# Tuning a minibinder against a fructose-specific PTS component

The starting design is a 66-residue helical minibinder set against the fructose-specific EIIABC component of the phosphotransferase system (PTS) from a Lentisphaerota bacterium, possibly just one domain of it.

Target: MSKVSFTKYLTKDSIMILHGQDKKSIFDQMVARVADVAHLDRDVVSRLVWKRENMMPTGVGQGLGLPHIRVERMDEPVILVGVCANPVADYETQDGNPVRVIVFIAADDADQEGYLGLLSSVSAKMRNAALVEEILENITKPAQILKLVKD

Starting binder: MTKEEFNRLYKEISEEFDRLIKKSGGKVSKRFLKFKEKDFKYDPSQKPIALRIIKIFILAFLLPND

Modelled complex:
Amino acid sequence: MSKVSFTKYLTKDSIMILHGQDKKSIFDQMVARVADVAHLDRDVVSRLVWKRENMMPTGVGQGLGLPHIRVERMDEPVILVGVCANPVADYETQDGNPVRVIVFIAADDADQEGYLGLLSSVSAKMRNAALVEEILENITKPAQILKLVKD
Amino acid sequence: MTKEEFNRLYKEISEEFDRLIKKSGGKVSKRFLKFKEKDFKYDPSQKPIALRIIKIFILAFLLPND
């Protein structure tokens, strides 16, 4: 399929082991990384993701969180896969299970078709609860996590 | 999922969208309205999490970007 898949934007540096037990601390780590990789103002990234999260938290259940933002003049998407060392207590979810794996999606504001393709590819891959559990089992092996997500 | 489970989840999603539209002053993008009008289709092989993911991703189009 020629649709844009989110896995094409993953490198070894896209996998983050996240520390802390609260949503703000977890998001600060991912926001800093996104801002660094994309050469964006950290405060801008933070405001965008919190505006999105405040509308409806992205904890979809089965341990998965899916924060996503659109940013002006972004050259290419930045996708991060964060694996939480501890459950994130205040990350509201639709099924009551705490978030343990986060896929953070940042993409260009002007490319609506590309953005939809990215979201679709993330959905198709990450809706598999067995994958989320396998990622957790490999929390000490970021290279294996990368391989699991790209397969 | 069963059709009864789908209908319950769809109703919950629809009510949540209605509340969000009201909070936005009724201004929403055409793409969001198109998704709301077309409704999710029942698929017995789909699990509830697939609908939950669709729900949160469609919200990316609720308001125009700043």
């Amino acid at each position: 399929m020629s649709k844009v898949s989110f896995t094409k934007y993953l490198t070894k540096d896209s996998i983050m082991i996240l520390h802390g037990q609260d949503k703000k601390s977890i998001f600060d780590q991912m926001v800093a990384r996104v801002a660094d990789v994309a050469h964006l103002d950290r405060d801008v990234v933070s405001r965008l993701v919190w505006k999105r999260e405040n509308m409806m938290p992205t904890g979809v259940g089965q341990g998965l969180g899916l924060p996503h933002i659109r940013v002006e003049r972004m050259d290419e998407p930045v996708i991060l896969v964060g694996v939480c060392a501890n459950p994130v207590a205040d990350y509201e979810t639709q099924d009551g299970n705490p978030v343990r794996v986060i896929v953070f999606i940042a993409a260009d504001d002007a490319d609506q078709e590309g953005y939809l393709g990215l979201l679709s590819s993330v959905s198709a891959k990450m809706r598999n609860a067995a994958l989320v559990e396998e990622i957790l089992e490999n929390i000490t092996k970021p290279a294996q996590i990368l391989k699991l997500v790209k397969d | 999922m069963t059709k009864e489970e789908f209908n319950r989840l769809y109703k919950e999603i629809s009510e949540e969208f209605d509340r969000l539209i009201k909070k936005s002053g009724g201004k929403v993008s055409k793409r969001f309205l198109k998704f709301k009008e077309k409704d999710f289709k029942y698929d017995p092989s789909q699990k509830p999490i697939a609908l939950r993911i669709i729900k949160i991703f469609i919200l990316a189009f609720l308001l125009p970007n700043d």

Most contacts come from the binder's third helix, whose Ile53, Ile56 and Phe57 cover a largely hydrophobic target patch around Val60, Leu66 and His68. All structures and effects here come from a model's prediction of the interface, not from measurement. Each mutant is compared with the template, the best design so far, and every replacement is in the binder.

## 1. F61Y

Phe61 lies against the target's Gln112, Tyr115 and Leu116. By the model, the mutant is about as likely to bind, so the template stays. Tyrosine keeps only Leu116, while contacts elsewhere come and go, including a new salt bridge from binder Arg31 to target Glu113. These shifts may cancel out.

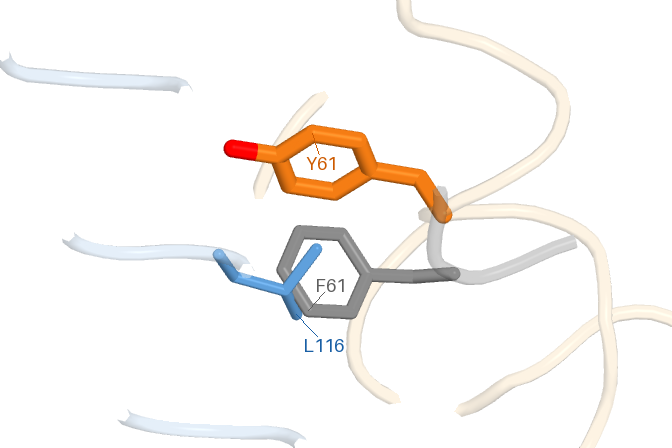
F61Y beside target Leu116, with the old binder overlaid on the new pose, the old side chain gray, the new one orange and the target blue. Here and below, any dashes link polar atoms that lie close in one sampled model; a bond that most other predictions lack is treated as absent in the text.

## 2. E16K

Glu16, in the first helix, touches target Met56. Reversing its charge makes binding far less likely in the model, which finds no reliable placement for the mutant. That contact hardly explains this; disturbed charge pairing within the binder is one possibility.

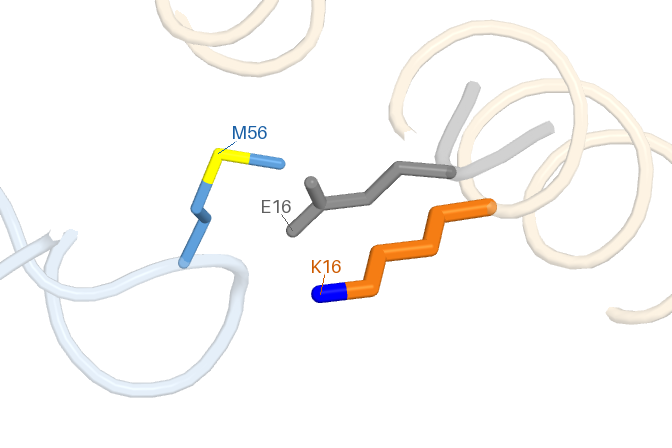
E16K overlaid on the template's pose, with target Met56.

## 3. I49L

Ile49, in the third helix, meets the target's Val60, Gln62 and Arg127. The model rates this mutant more likely to bind, and it becomes the template. Leucine trades Gln62 for Ala129. Binder Arg52 gains a hydrogen bond to the backbone of target Val60, and binder Phe57 reaches target Val122. Moving the branch point away from the backbone may let the helix settle better.

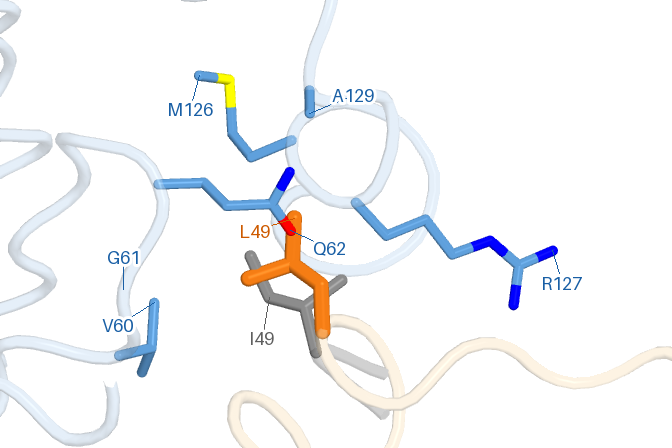
I49L with target Val60, Gln62, Arg127 and Ala129.

## 4. R31E + I56V

In the template, second-helix Arg31 hydrogen-bonds to target Gln112 and forms a salt bridge with Glu113. Ile56 covers the target's Thr58, Val60, Leu66 and His68, while its backbone hydrogen-bonds to target Arg52 and His68.

The pair is far more likely to bind, by the model, and both replacements enter the template. Glu31 rests on target Leu116. Val56 keeps the backbone bonds and its packing against Thr58 and Val60. Binder Ser29 now bonds to target Gln112, binder Arg52 makes a backbone bond to target Gln94, and binder Ile53 reaches target Leu64, though some peripheral packing disappears. The smaller valine may seat the helix more snugly, but neither replacement is tested alone.

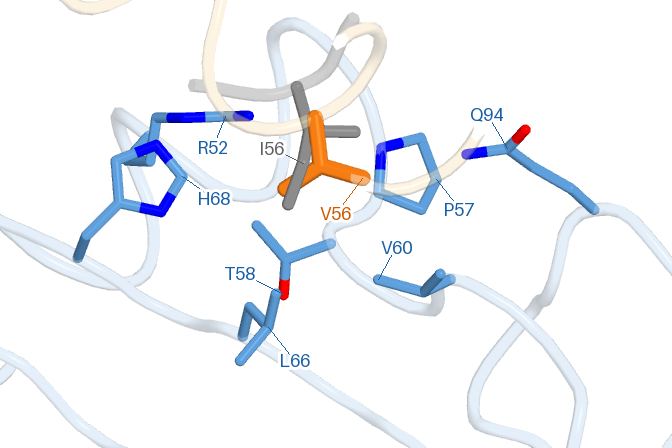
I56V with target Arg52, Thr58, Val60, Leu66 and His68.

## 5. S24L + K38E

Neither Ser24 in the first helix nor Lys38 in the second touches the target consistently. Even so, the model finds the mutant much less likely to bind. The new side chains also stay clear, but binder Ser29 loses target Gln112 and binder Phe57 loses target Ser123. An indirect effect on the binder's shape is plausible.

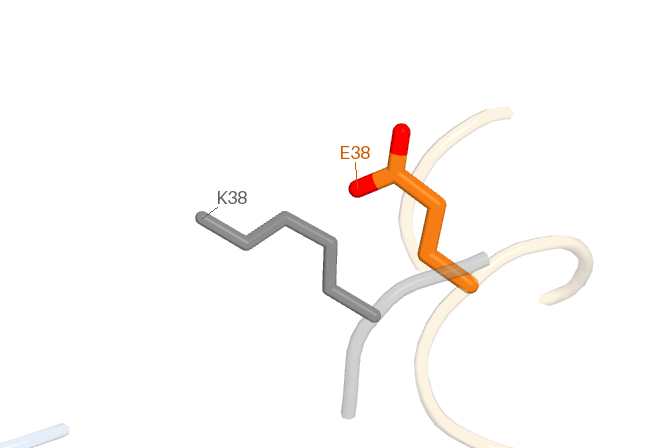
K38E, with no target residue near enough to draw.

## 6. F32Y + Y42F

Second-helix Phe32 gains a hydroxyl and loop residue Tyr42 loses one; neither has a lasting target contact. The modelled likelihood of binding is essentially unchanged, and the template is kept. Both new rings remain off the interface.

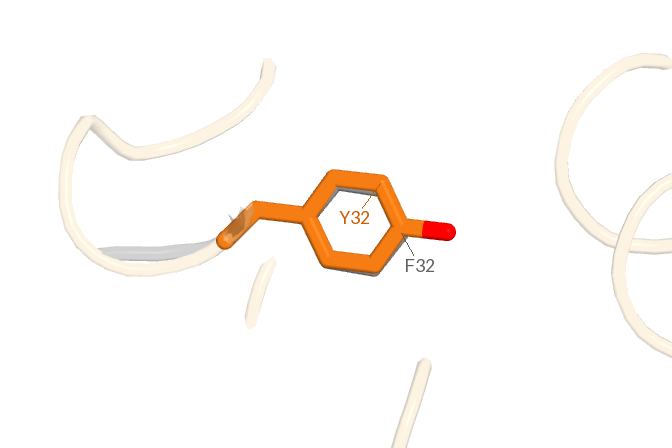
F32Y, with no target residue in range.

## 7. K38E

Lys38, away from the interface, is now replaced alone. The model sees little difference in the chance of binding, so the template stands. Glu38 makes no regular contact either. The drop in mutant 5 therefore probably reflects S24L or the combination.

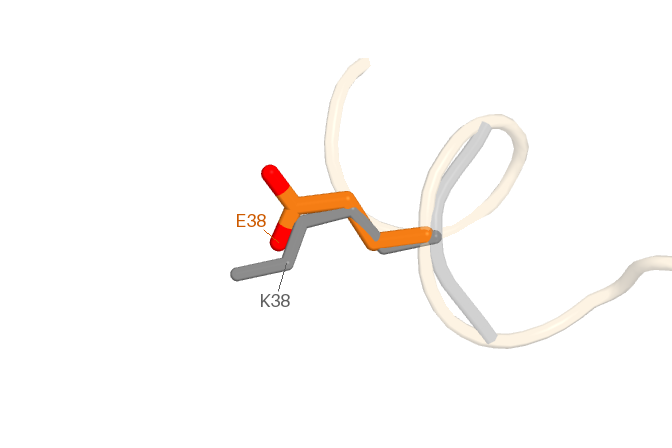
K38E, with no target residue close by.

## 8. Y42F + A60G

Tyr42 is off the interface, whereas Ala60 in the third helix touches target Tyr115 and makes a backbone hydrogen bond to Gln112. Binding becomes far less likely, according to the model. Gly60 only grazes target Arg52 and His68, the binder's second helix shifts its contacts, and binder Arg52 and Lys55 lose interactions with target Gln94. Glycine removes a methyl group and loosens helices, making it the likelier cause, though it is not isolated.

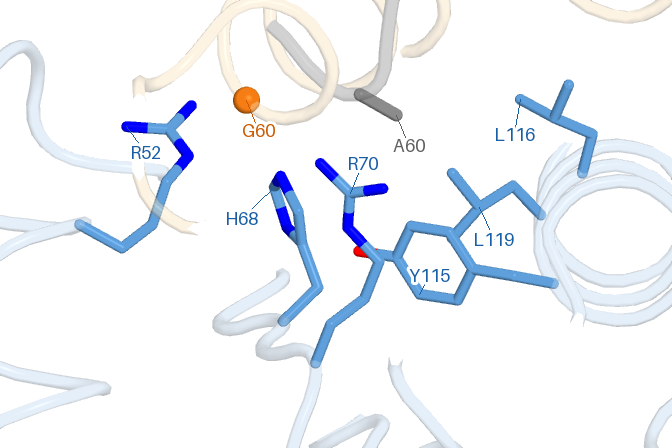
A60G with target Arg52, His68, Tyr115 and Leu116.

## 9. Y42F + R52Q

The same loop replacement is paired with one at binder Arg52, which lies against target Gln94 and bonds to it through the backbone. This mutant is much less likely to bind, by the model, and has no dependable pose. Losing arginine's length or charge may matter, but the pair cannot establish that.

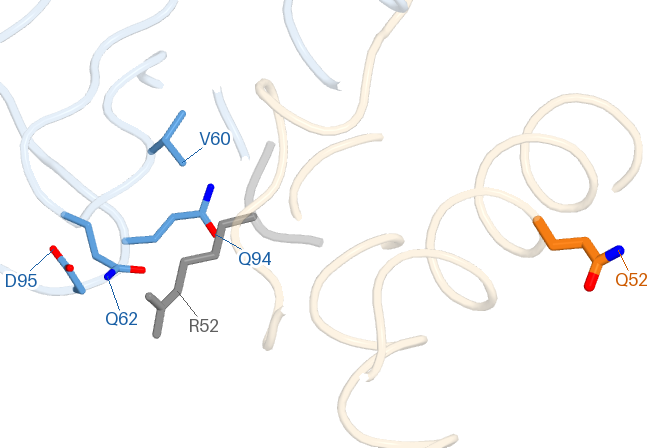
R52Q overlaid on the template's pose, with target Val60, Gln62, Gln94 and Asp95.

## 10. R52A + I53M

Binder Arg52 contacts target Gln94, and Ile53 nestles among the target's Val60, Leu64, Leu66, Ser123, Met126 and Arg127. The predicted chance of binding falls sharply, leaving no trustworthy complex to inspect. Alanine removes most of a side chain, and flexible methionine may fill the hollow less well than isoleucine. Either could be responsible.

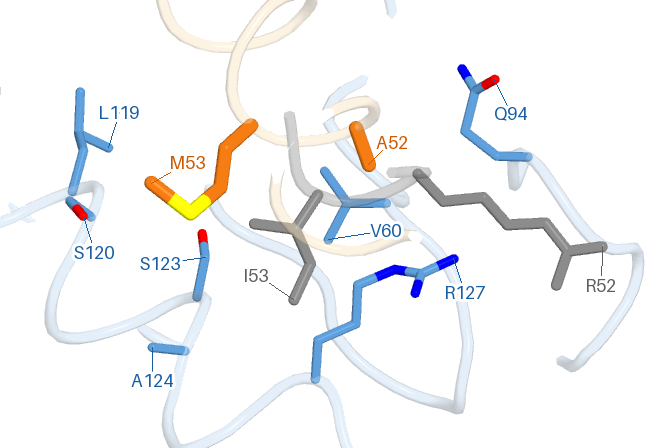
R52A + I53M with target Val60, Gln94, Ser123 and Arg127.

## 11. A60V

Ala60 sits against target Tyr115, its backbone bonded to Gln112. With valine, the model considers binding far less likely and cannot place the binder with confidence. A branched side chain may crowd this spot. Valine and glycine also both favor helices less than alanine does, which would fit mutant 8 too.

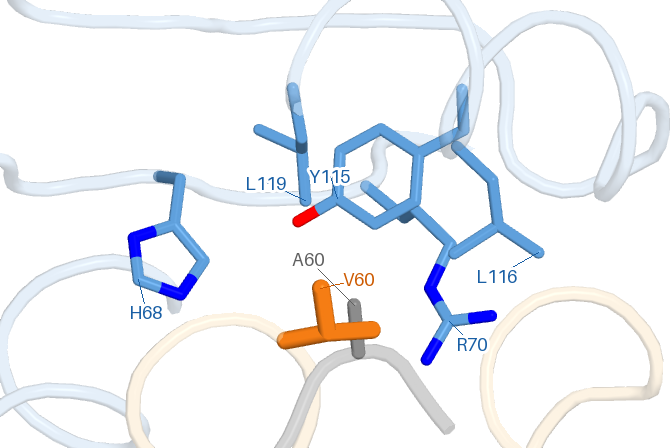
A60V overlaid on the template's pose, with target His68, Tyr115, Leu116 and Leu119.

## 12. R52Q

Binder Arg52, the partner of target Gln94, is replaced on its own. The mutant is far less likely to bind in the model. Yet glutamine preserves both the packing and the backbone bond, and binder Glu16 regains target Met56, so the contacts do not explain the loss. Positive charge may matter here, as mutants 9 and 10 lack it too.

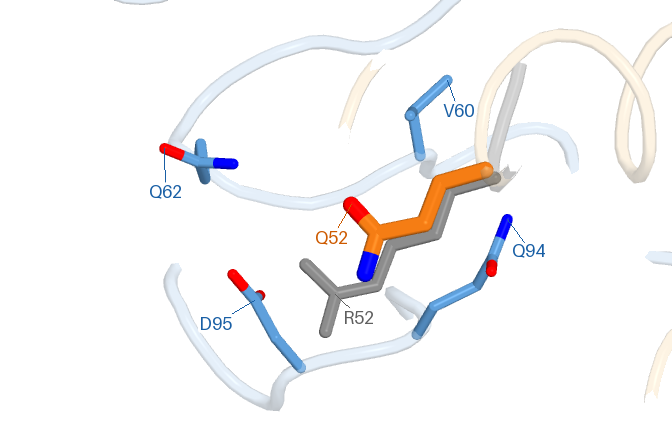
R52Q with target Val60, Gln62, Gln94 and Asp95.

## 13. L49P + V56D

Leu49 touches the target's Arg127 and Ala129. Val56 covers target Thr58 and Val60, with backbone bonds to target Arg52 and His68. By the model, this pair is much less likely to bind, and no convincing pose emerges. Proline could distort the helix, while aspartate would bury a charge against nonpolar groups; their effects cannot be separated.

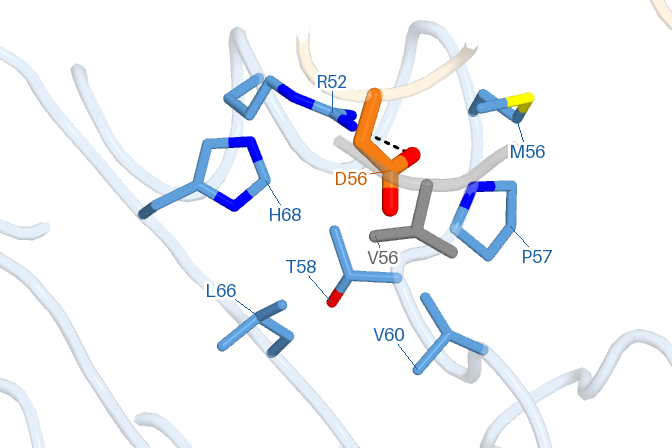
V56D with target Arg52, Thr58, Val60 and His68.

## 14. F32Y

Phe32, which has no persistent target contact, is changed alone. The model makes this mutant far less likely to bind. Tyr32 stays off the target and binder Glu16 regains target Met56, but the binder's Ser29 and Phe57 lose target Gln112 and Ser123, respectively. Since mutant 6 tolerates this replacement, Y42F may compensate there, or the prediction may simply be sensitive.

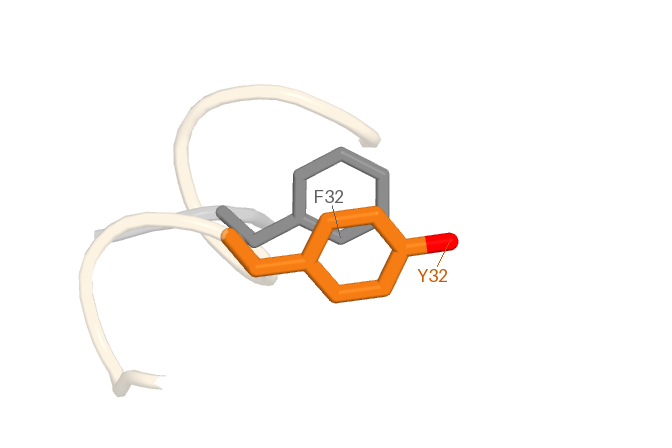
F32Y, with no target residue near enough to show.

## 15. E31T + L49T

Glu31 rests on target Leu116, and Leu49 on Arg127 and Ala129. The modelled likelihood of binding drops steeply, with no reliable placement. Threonine is shorter and less helix-friendly than either residue, and more polar than leucine, so both replacements could contribute.

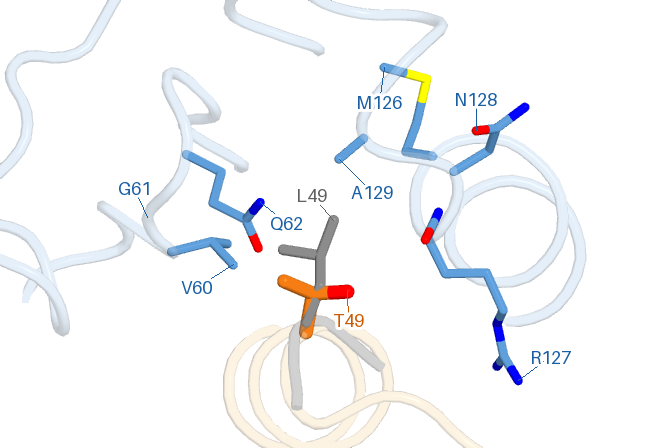
L49T overlaid on the template's pose, with target Val60, Arg127 and Ala129.

## 16. A50V + F57K

Ala50 touches target Arg127, while Phe57 fills a pocket lined by the target's Leu66, His68, Ile105, Leu119, Val122 and Ser123. The mutant is far less likely to bind, by the model, and its position is uncertain. Putting charged lysine into that greasy pocket is the obvious suspect, although valine's extra bulk may add to it.

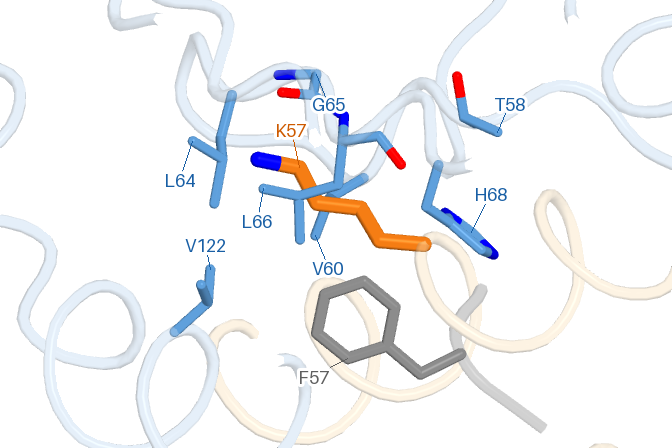
F57K overlaid on the template's pose, with target Leu64, Leu66, His68 and Val122.

## What the target wants

The best design is mutant 4, carrying R31E + I49L + I56V. Its interface is confidently predicted, and by the model it is far more likely to bind than the starting design.

Final binder: MTKEEFNRLYKEISEEFDRLIKKSGGKVSKEFLKFKEKDFKYDPSQKPLALRIIKVFILAFLLPND

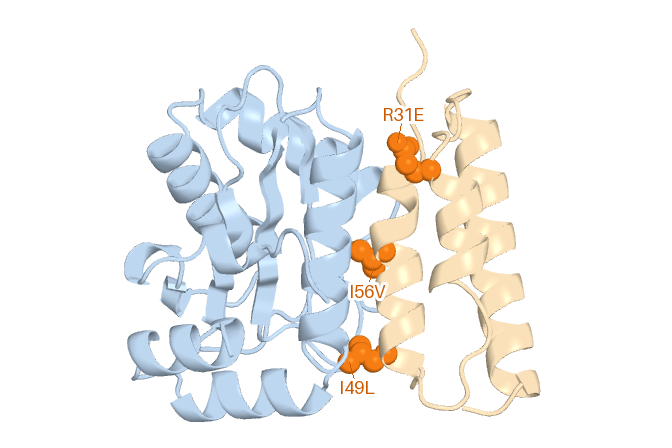
The final complex, with the target pale blue, the binder pale orange and the side chains that differ from the start as orange spheres.

The predictions favor an intact third helix with a hydrophobic center: binder Ile53 and Phe57 over target Leu66, and compact Val56 against target Thr58 and Val60, its backbone bonded to target Arg52 and His68. Binder Leu59, never varied, covers the target's Met55 and Met56.

Around that center, they favor binder leucine at 49, arginine at 52 and small, helix-forming alanine at 60, with either phenylalanine or tyrosine at 61. Glu31 beside target Leu116 is supported only together with Val56.

They argue against lysine at binder position 16 and, from paired replacements only, against charges in the hydrophobic center or proline and glycine in the third helix. Positions off the interface also need care: K38E is tolerated, but F32Y alone and the pair containing S24L both sharply lower the predicted chance of binding.